# Editing a minibinder against a YdhG-like protein

The target is a YdhG-like domain-containing protein from Archangiaceae.

Target sequence: MAARKTQAKKASAKKAPAKKTKASAPKKSGPEEVAEYLKQLEHPLKAEIEAVRELILGANRKIAERVKWNAPSFYYQQDLAAFHLRPRDCVHVVFVFPQGTMPADRFGFLEGDYKDRRMARFRSMAEIQEHKAGLVKLVNHWVRAIDQLSAA

Starting binder: SGAFTAEESREIMPLLEWFAEQDEKDVRGLAEEAIMINPFDLGIVYLREALNELIDKALKSDDPDIREQGRELKAIVDN

Co-folded model of the target and the binder:
């Protein structure tokens, strides 16, 4: 019986070291980061991941991309979405809805009942094509909501 | 069930936030991922995968602070 009830104190009692001075190396652009990430990606649905990426970017020219959360992600002023790549049997996308922007509409594919996010799971290229129009509508609805927050 | 206790979660989150501020891309990205997926019911097995991968990268880092924080995280996750 190991009764080390104070072991948590060890981690919390010793503050993490200070943040180090930033490196001055040139930064890659968001698209360059994503392209490099995808080049190295091994995923059974990689082609499907790339198809969803192109649909999100193509839906509205204001959307930009970068690598964040260890995955390709999309933003405009705030974070729109990120892939979650650990599931191997679907393209899993997490959509983020800040500050009361959660739509009542699920656009035919949004899942979950979380406070500020919803998920999409696409299992094939055919399923992605079936939801193409809904995905484009979602992205444009989201951009409009963000623009309204910025104007307020 | 494999879920972390409230105490373990309170210890893990500051470590993840610290890792997410580091310049080392793999460490930062894995910590960001762990923070992102933590609230999902369906993400608990994937949370443990992300944490184990983060620990492995941290322990192999050339930065001794990253290695030390990796050992701290490992002690909580393996417990």
């Amino acid at each position: 019986m190991a009764a080390r009830k104070t072991q948590a104190k060890k981690a919390s009692a010793k503050k993490a070291p200070a943040k180090k001075t930033k490196a001055s190396a040139p930064k890659k652009s968001g698209p360059e980061e994503v392209a490099e990430y995808l080049k190295q990606l091994e995923h059974p649905l990689k082609a499907e991941i790339e198809a969803v990426r192109e649909l999100i970017l193509g839906a509205n020219r204001k959307i930009a991309e970068r690598v964040k959360w260890n995955a390709p992600s999309f933003y405009y002023q705030q974070d729109l979405a990120a892939f979650h790549l650990r599931p191997r049997d679907c393209v899993h996308v997490v959509f983020v809805f800040p500050q009361g922007t959660m739509p009542a509409d699920r656009f035919g594919f949004l899942e979950g009942d979380y406070k500020d996010r919803r998920m999409a799971r696409f299992r094939s290229m055919a399923e992605i094509q079936e939801h193409k129009a809904g995905l484009v509508k979602l992205v444009n609805h989201w951009v409009r909501a963000i623009d309204q927050l910025s104007a307020a | 069930s494999g879920a972390f206790t409230a105490e373990e979660s309170r210890e893990i989150m500051p470590l993840l936030e610290w890792f997410a501020e580091q310049d080392e891309k793999d460490v930062r990205g894995l910590a960001e991922e762990a923070i992102m997926i933590n609230p999902f019911d369906l993400g608990i097995v994937y949370l443990r995968e992300a944490l184990n991968e983060l620990i492995d990268k941290a322990l192999k880092s050339d930065d001794p602070d990253i290695r030390e924080q990796g050992r701290e995280l490992k002690a909580i996750v393996d417990n």

All structures and outcomes here are computed predictions, not measurements, and real binding may differ.

## Helix 2 and the target's W69, N70 and R86

Problem 1: Binder E33, on helix 2, touches the target's W69, hydrogen-bonds to N70 and forms a salt bridge with R86. Is the E33->L variant predicted to bind worse than the baseline, our starting design?

Solution: Yes, far worse. The binder can no longer be placed reliably. Leucine offers neither a negative charge nor a hydrogen-bonding side chain, which probably matters among these target loops.

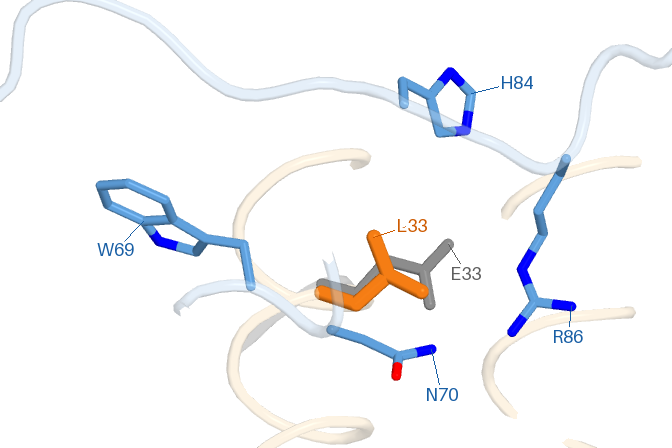
E33->L overlaid on the earlier pose near target W69, N70, H84 and R86, with the old side chain gray, the new one orange and target residues blue. Each close-up shows one of several predicted models, with close polar atoms joined by dashes; the text follows the consensus of the predictions, so the two can differ.

Problem 2: Binder E33 links to the target's N70 and R86, while D65, on helix 4, touches target P17 and pairs with K20. Would E33->I/D65->N help or hurt the modelled interaction?

Solution: Hurt, badly, leaving no dependable binding geometry. Both edits remove a charge, so their effects cannot be separated, though step 1 suggests that losing E33 could be enough.

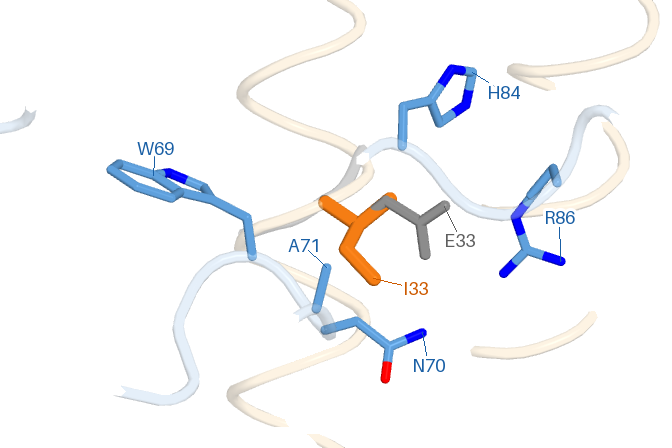
E33->I overlaid on the earlier pose beside target W69, N70 and R86.

Problem 3: Binder E33 also rests against the ring of target W69. Does E33->Y compromise predicted binding relative to the baseline?

Solution: Yes, severely, and the binder's position becomes uncertain. Tyrosine could in principle stack and hydrogen-bond, but it is bulky and cannot balance the charge of target R86.

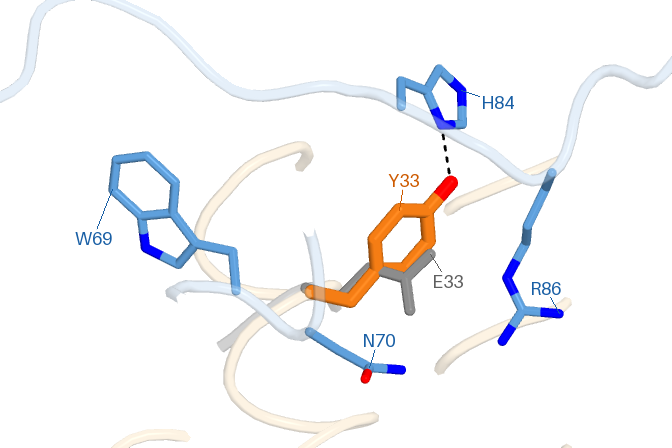
E33->Y with target W69, N70, H84 and R86.

Problem 4: Binder F40, on helix 2, lies against target V94, Y114, R117 and M119, while A50, on helix 3, just grazes R86. How does F40->L/A50->V compare with the baseline in the prediction?

Solution: It probably matches it, so the baseline stays. L40 keeps the old contacts except V94, V50 leans on R86, and binder P39 now meets target R117. A smaller hydrophobic residue seems tolerable at 40, although a loss there could be offset at 50.

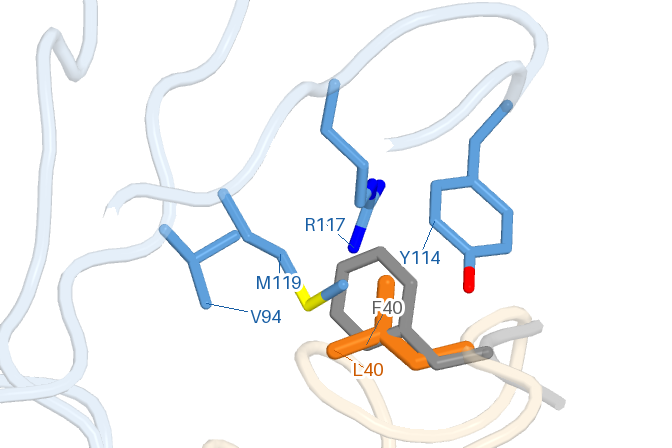
F40->L with target V94, Y114, R117 and M119.

Problem 5: Binder E33 extends its carboxylate toward target N70 and R86. How does E33->M alter modelled recognition of the target?

Solution: Recognition worsens sharply, and no convincing arrangement emerges. Methionine is flexible and similar in length, so reach alone seems insufficient without glutamate's charged tip.

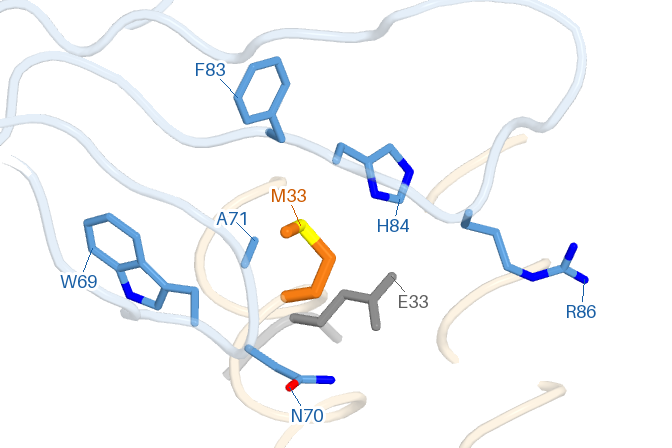
E33->M among target residues including W69, N70 and R86.

Problem 6: Binder E33 pairs with target R86 and bonds to N70. Is the E33->R variant expected to bind worse than the baseline?

Solution: Yes, much worse, with no trustworthy placement on the target. Arginine is long and polar, but it probably replaces attraction to R86 with repulsion.

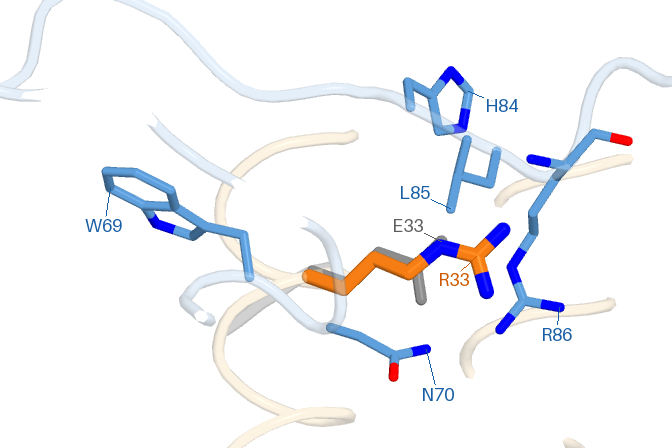
E33->R overlaid on the earlier pose near target W69, N70 and R86.

## The target's lysine-rich N-terminus and the helix 2 contacts

Problem 7: Binder D63, in a loop, forms a salt bridge with target K20. Would D63->S help or hurt the predicted interaction?

Solution: Neither, really, and the edit is not kept. S63 has no lasting partner, and as the binder moves, its W18 and E21 let go of target P17 and K19. These N-terminal contacts appear to contribute little.

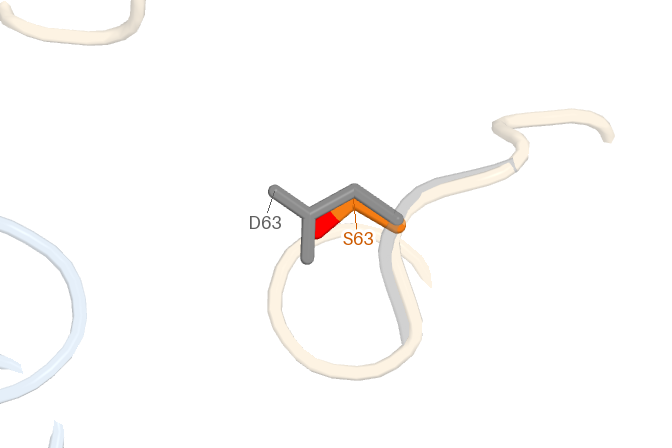
D63->S with the old binder overlaid on the new pose and no target residue near enough to draw.

Problem 8: Binder E21, on helix 1, touches target K19, and E33 engages W69, N70 and R86. Does E21->M/E33->S compromise expected binding?

Solution: Yes, it does, though less than the earlier E33 edits. M21 still meets K19, but S33 only brushes W69 and R86. The binder repositions, its F40 backbone gaining a hydrogen bond to target Y114 and its D65 leaving target K20. Losing glutamate 33 is the likeliest cause, although it is not isolated here.

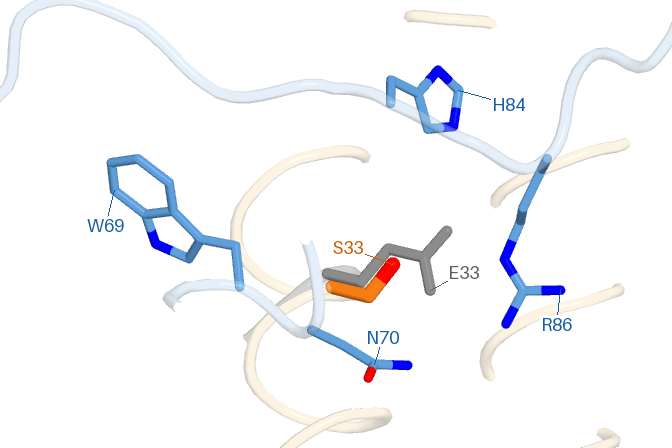
E33->S with target W69, N70, H84 and R86.

Problem 9: Binder E17, on helix 1, has no consistent target contact, while E32, on helix 2, touches target W69 and hydrogen-bonds to its backbone. How should E17->K/E32->Q fare against the baseline in the model?

Solution: It probably outperforms it, and becomes the new baseline. Q32 keeps the W69 contacts and adds target K68, while K17 finds no partner. The binder shifts, dropping links from its W18, E21 and D63 to the target's N-terminus. Position 32 apparently needs no negative charge, but neither edit can be credited alone.

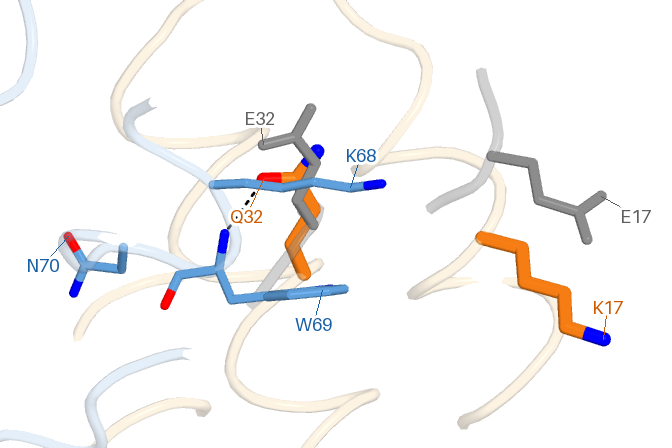
E32->Q and E17->K, with target K68, W69 and N70.

Problem 10: Binder P39, on helix 2, makes no persistent target contact, and A50 skims target R86. How does P39->L/A50->V alter predicted recognition?

Solution: Recognition improves, and both edits join the baseline. L39 lightly touches target R117, and V50 sits against R86. In the adjusted complex, binder F40 reaches target W69 and forms a backbone hydrogen bond with R117, while binder D41 hydrogen-bonds to target Y114. Binder Q32 loses its bond to W69, and binder E33 and M36 lose packing against target R86 and V94, respectively.

Removing proline may let helix 2 settle better, though this step cannot separate the edits.

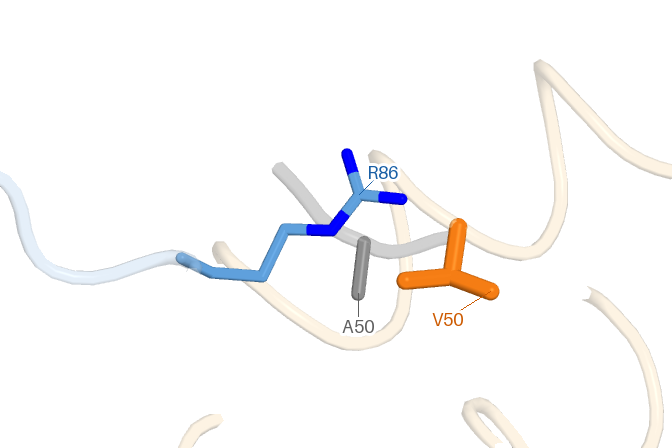
A50->V beside target R86.

Problem 11: Binder G29, on helix 2, has only glancing contact with target N70. Is the G29->K variant predicted to bind worse than the baseline?

Solution: No, it's better, and it is carried forward. K29 rests against N70. With the accompanying movement, binder F40 picks up target V96, while binder E33 loses packing against N70. Lysine supplies a side chain for contact and favors a helix more than glycine does, and either could explain the gain.

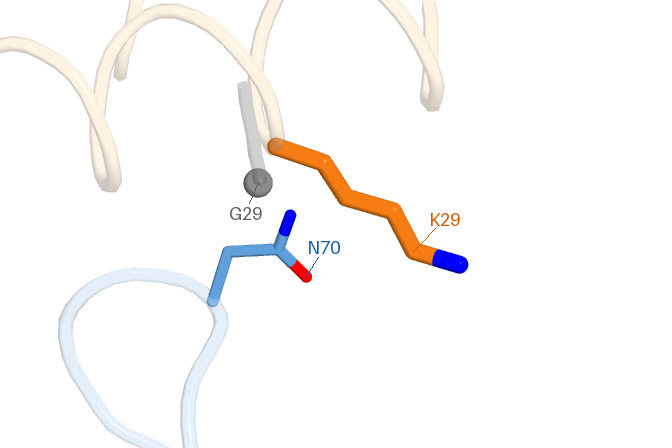
G29->K beside target N70.

## The interface rim and the loop after helix 2

Problem 12: Binder W18, on helix 1, now has no regular target contact, and V50 lies against target R86. Would W18->F/V50->A help or hurt modelled binding?

Solution: Neither, really, so the baseline stands. F18 stays unengaged, A50 hardly reaches R86, and binder E33 loses its hydrogen bond to target N70. This hints that V50 is dispensable and that E33's charge matters more than that bond.

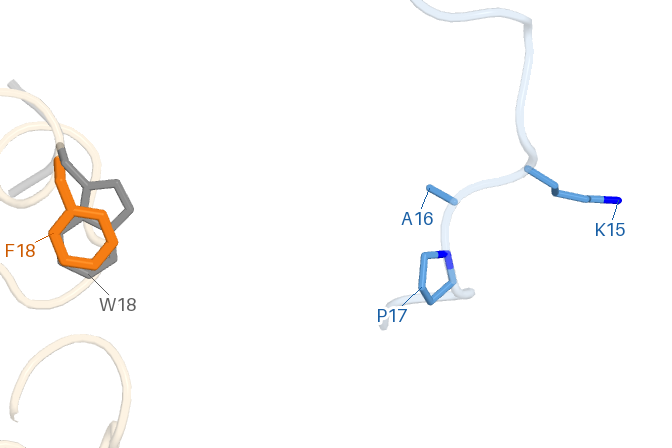
W18->F with target K15, A16 and P17.

Problem 13: Binder W18 is clear of the target, while Q32 touches target W69. Does W18->Y/Q32->F compromise predicted binding?

Solution: Yes, it compromises it. Y18 makes no stable contact, and F32 still meets W69 as the binder changes position. Position 32 may prefer a polar side chain, but the contacts do not explain the decline, and Y18 could share the blame.

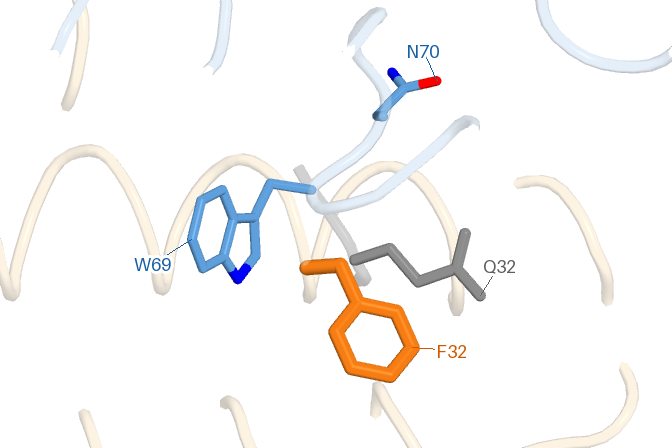
Q32->F with target W69 and N70.

Problem 14: Binder L42, in the loop after helix 2, nestles against target H84, V94 and M119. How does L42->R measure up to the baseline in the prediction?

Solution: It probably underperforms by a wide margin. R42 abandons those partners for target Y114, and the binder is displaced. Its F40 gains target M119 but loses W69, V96 and the backbone bond to R117. This largely hydrophobic patch likely cannot accommodate a charged group.

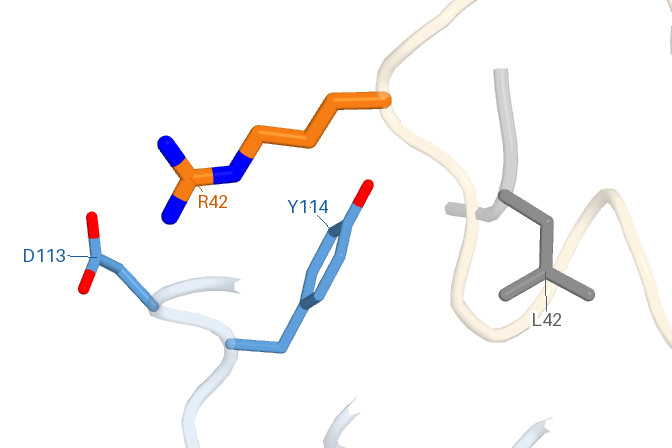
L42->R near target D113 and Y114, with the old binder overlaid on the new pose.

Problem 15: Binder D65, on helix 4, no longer holds on to the target. How does D65->S alter computed recognition?

Solution: Recognition is essentially unchanged, and D65 stays. Serine finds no partner either, consistent with the target's N-terminus mattering little.

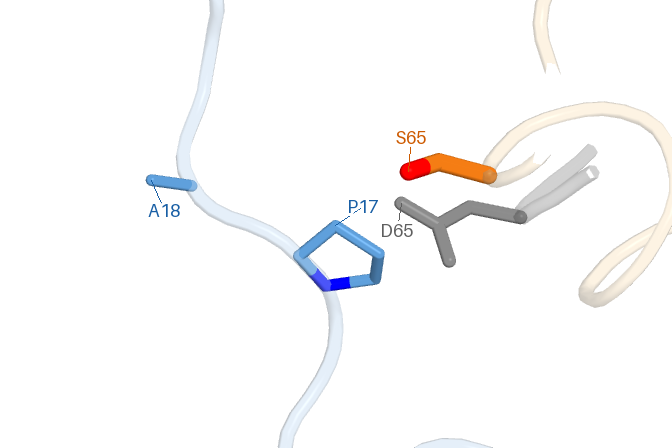
D65->S with target P17 and A18.

Problem 16: Binder E11, on helix 1, has no sustained contact with the target. Is the E11->A variant expected to bind worse than the baseline?

Solution: No, they're comparable, and the edit is not adopted. Alanine also stays off the target and suits a helix, so presumably little changes.

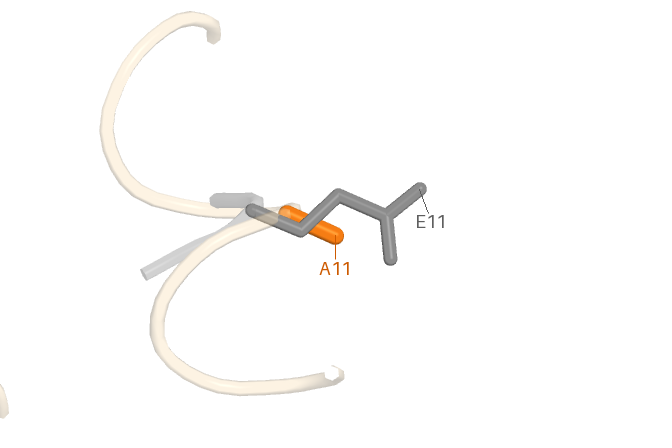
E11->A, with no target residue close enough to show.

Problem 17: Binder L42 contacts target H84, V94 and M119, while E49, on helix 3, forms a salt bridge with R86. Would L42->N/E49->W help or hurt the predicted interaction?

Solution: Hurt, greatly. The binder has no reliable position on the target. A polar residue at 42 may repeat the trouble of step 14, while tryptophan removes a charge partner for R86. Either or both could be responsible.

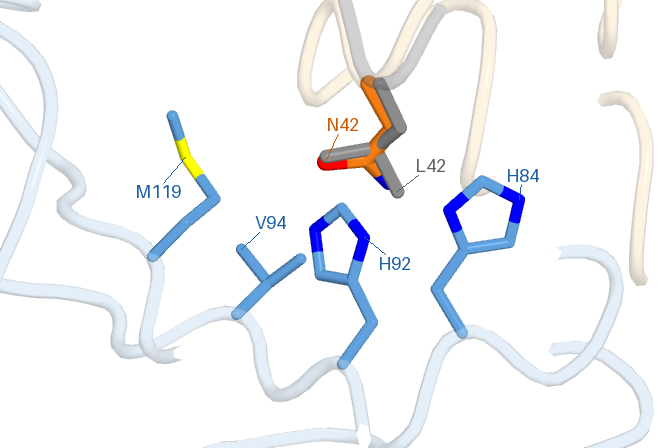
L42->N with target H84, H92, V94 and M119.

## What this target wants from a binder

The best design comes from step 11. It carries E17->K/G29->K/E32->Q/P39->L/A50->V and is predicted to bind far better than the start, with a confidently modelled interface.

Final binder: SGAFTAEESREIMPLLKWFAEQDEKDVRKLAQEAIMINLFDLGIVYLREVLNELIDKALKSDDPDIREQGRELKAIVDN

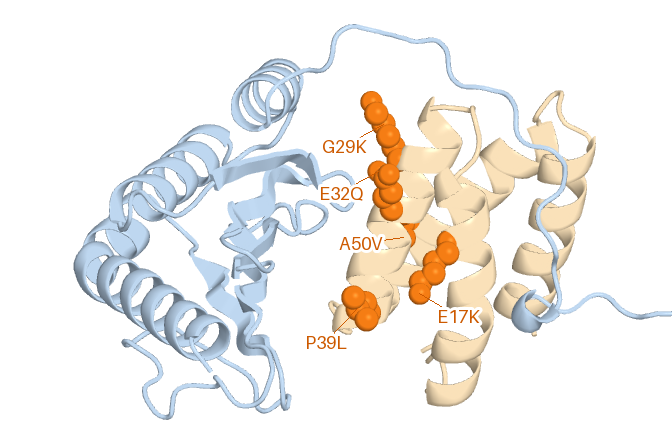
The final complex, with the target pale blue, the binder pale orange and side chains that differ from the start as orange spheres.

The predictions favor acidic side chains around target R86. Binder E33, E49 and E53 all form salt bridges with it, and every variant replacing E33 fares worse. E49 is never edited alone, and E53 is untested.

They also favor hydrophobic residues over the target's strands. Binder L42 covers H84, V94 and M119, while F40 meets W69, V94, V96 and R117. Leucine at 40 is tolerated alongside V50. Binder M36, I37 and Y46 surround target H84, and D41 bonds to target Y114, though none of these is varied.

Near target N70, lysine is preferred to glycine at binder position 29. Q32 and L39 are worth keeping, but each arrives with another edit. Contacts with the target's N-terminus look optional.

Above all, the predictions argue against removing the negative charge at binder position 33 or placing a charged or polar side chain at 42.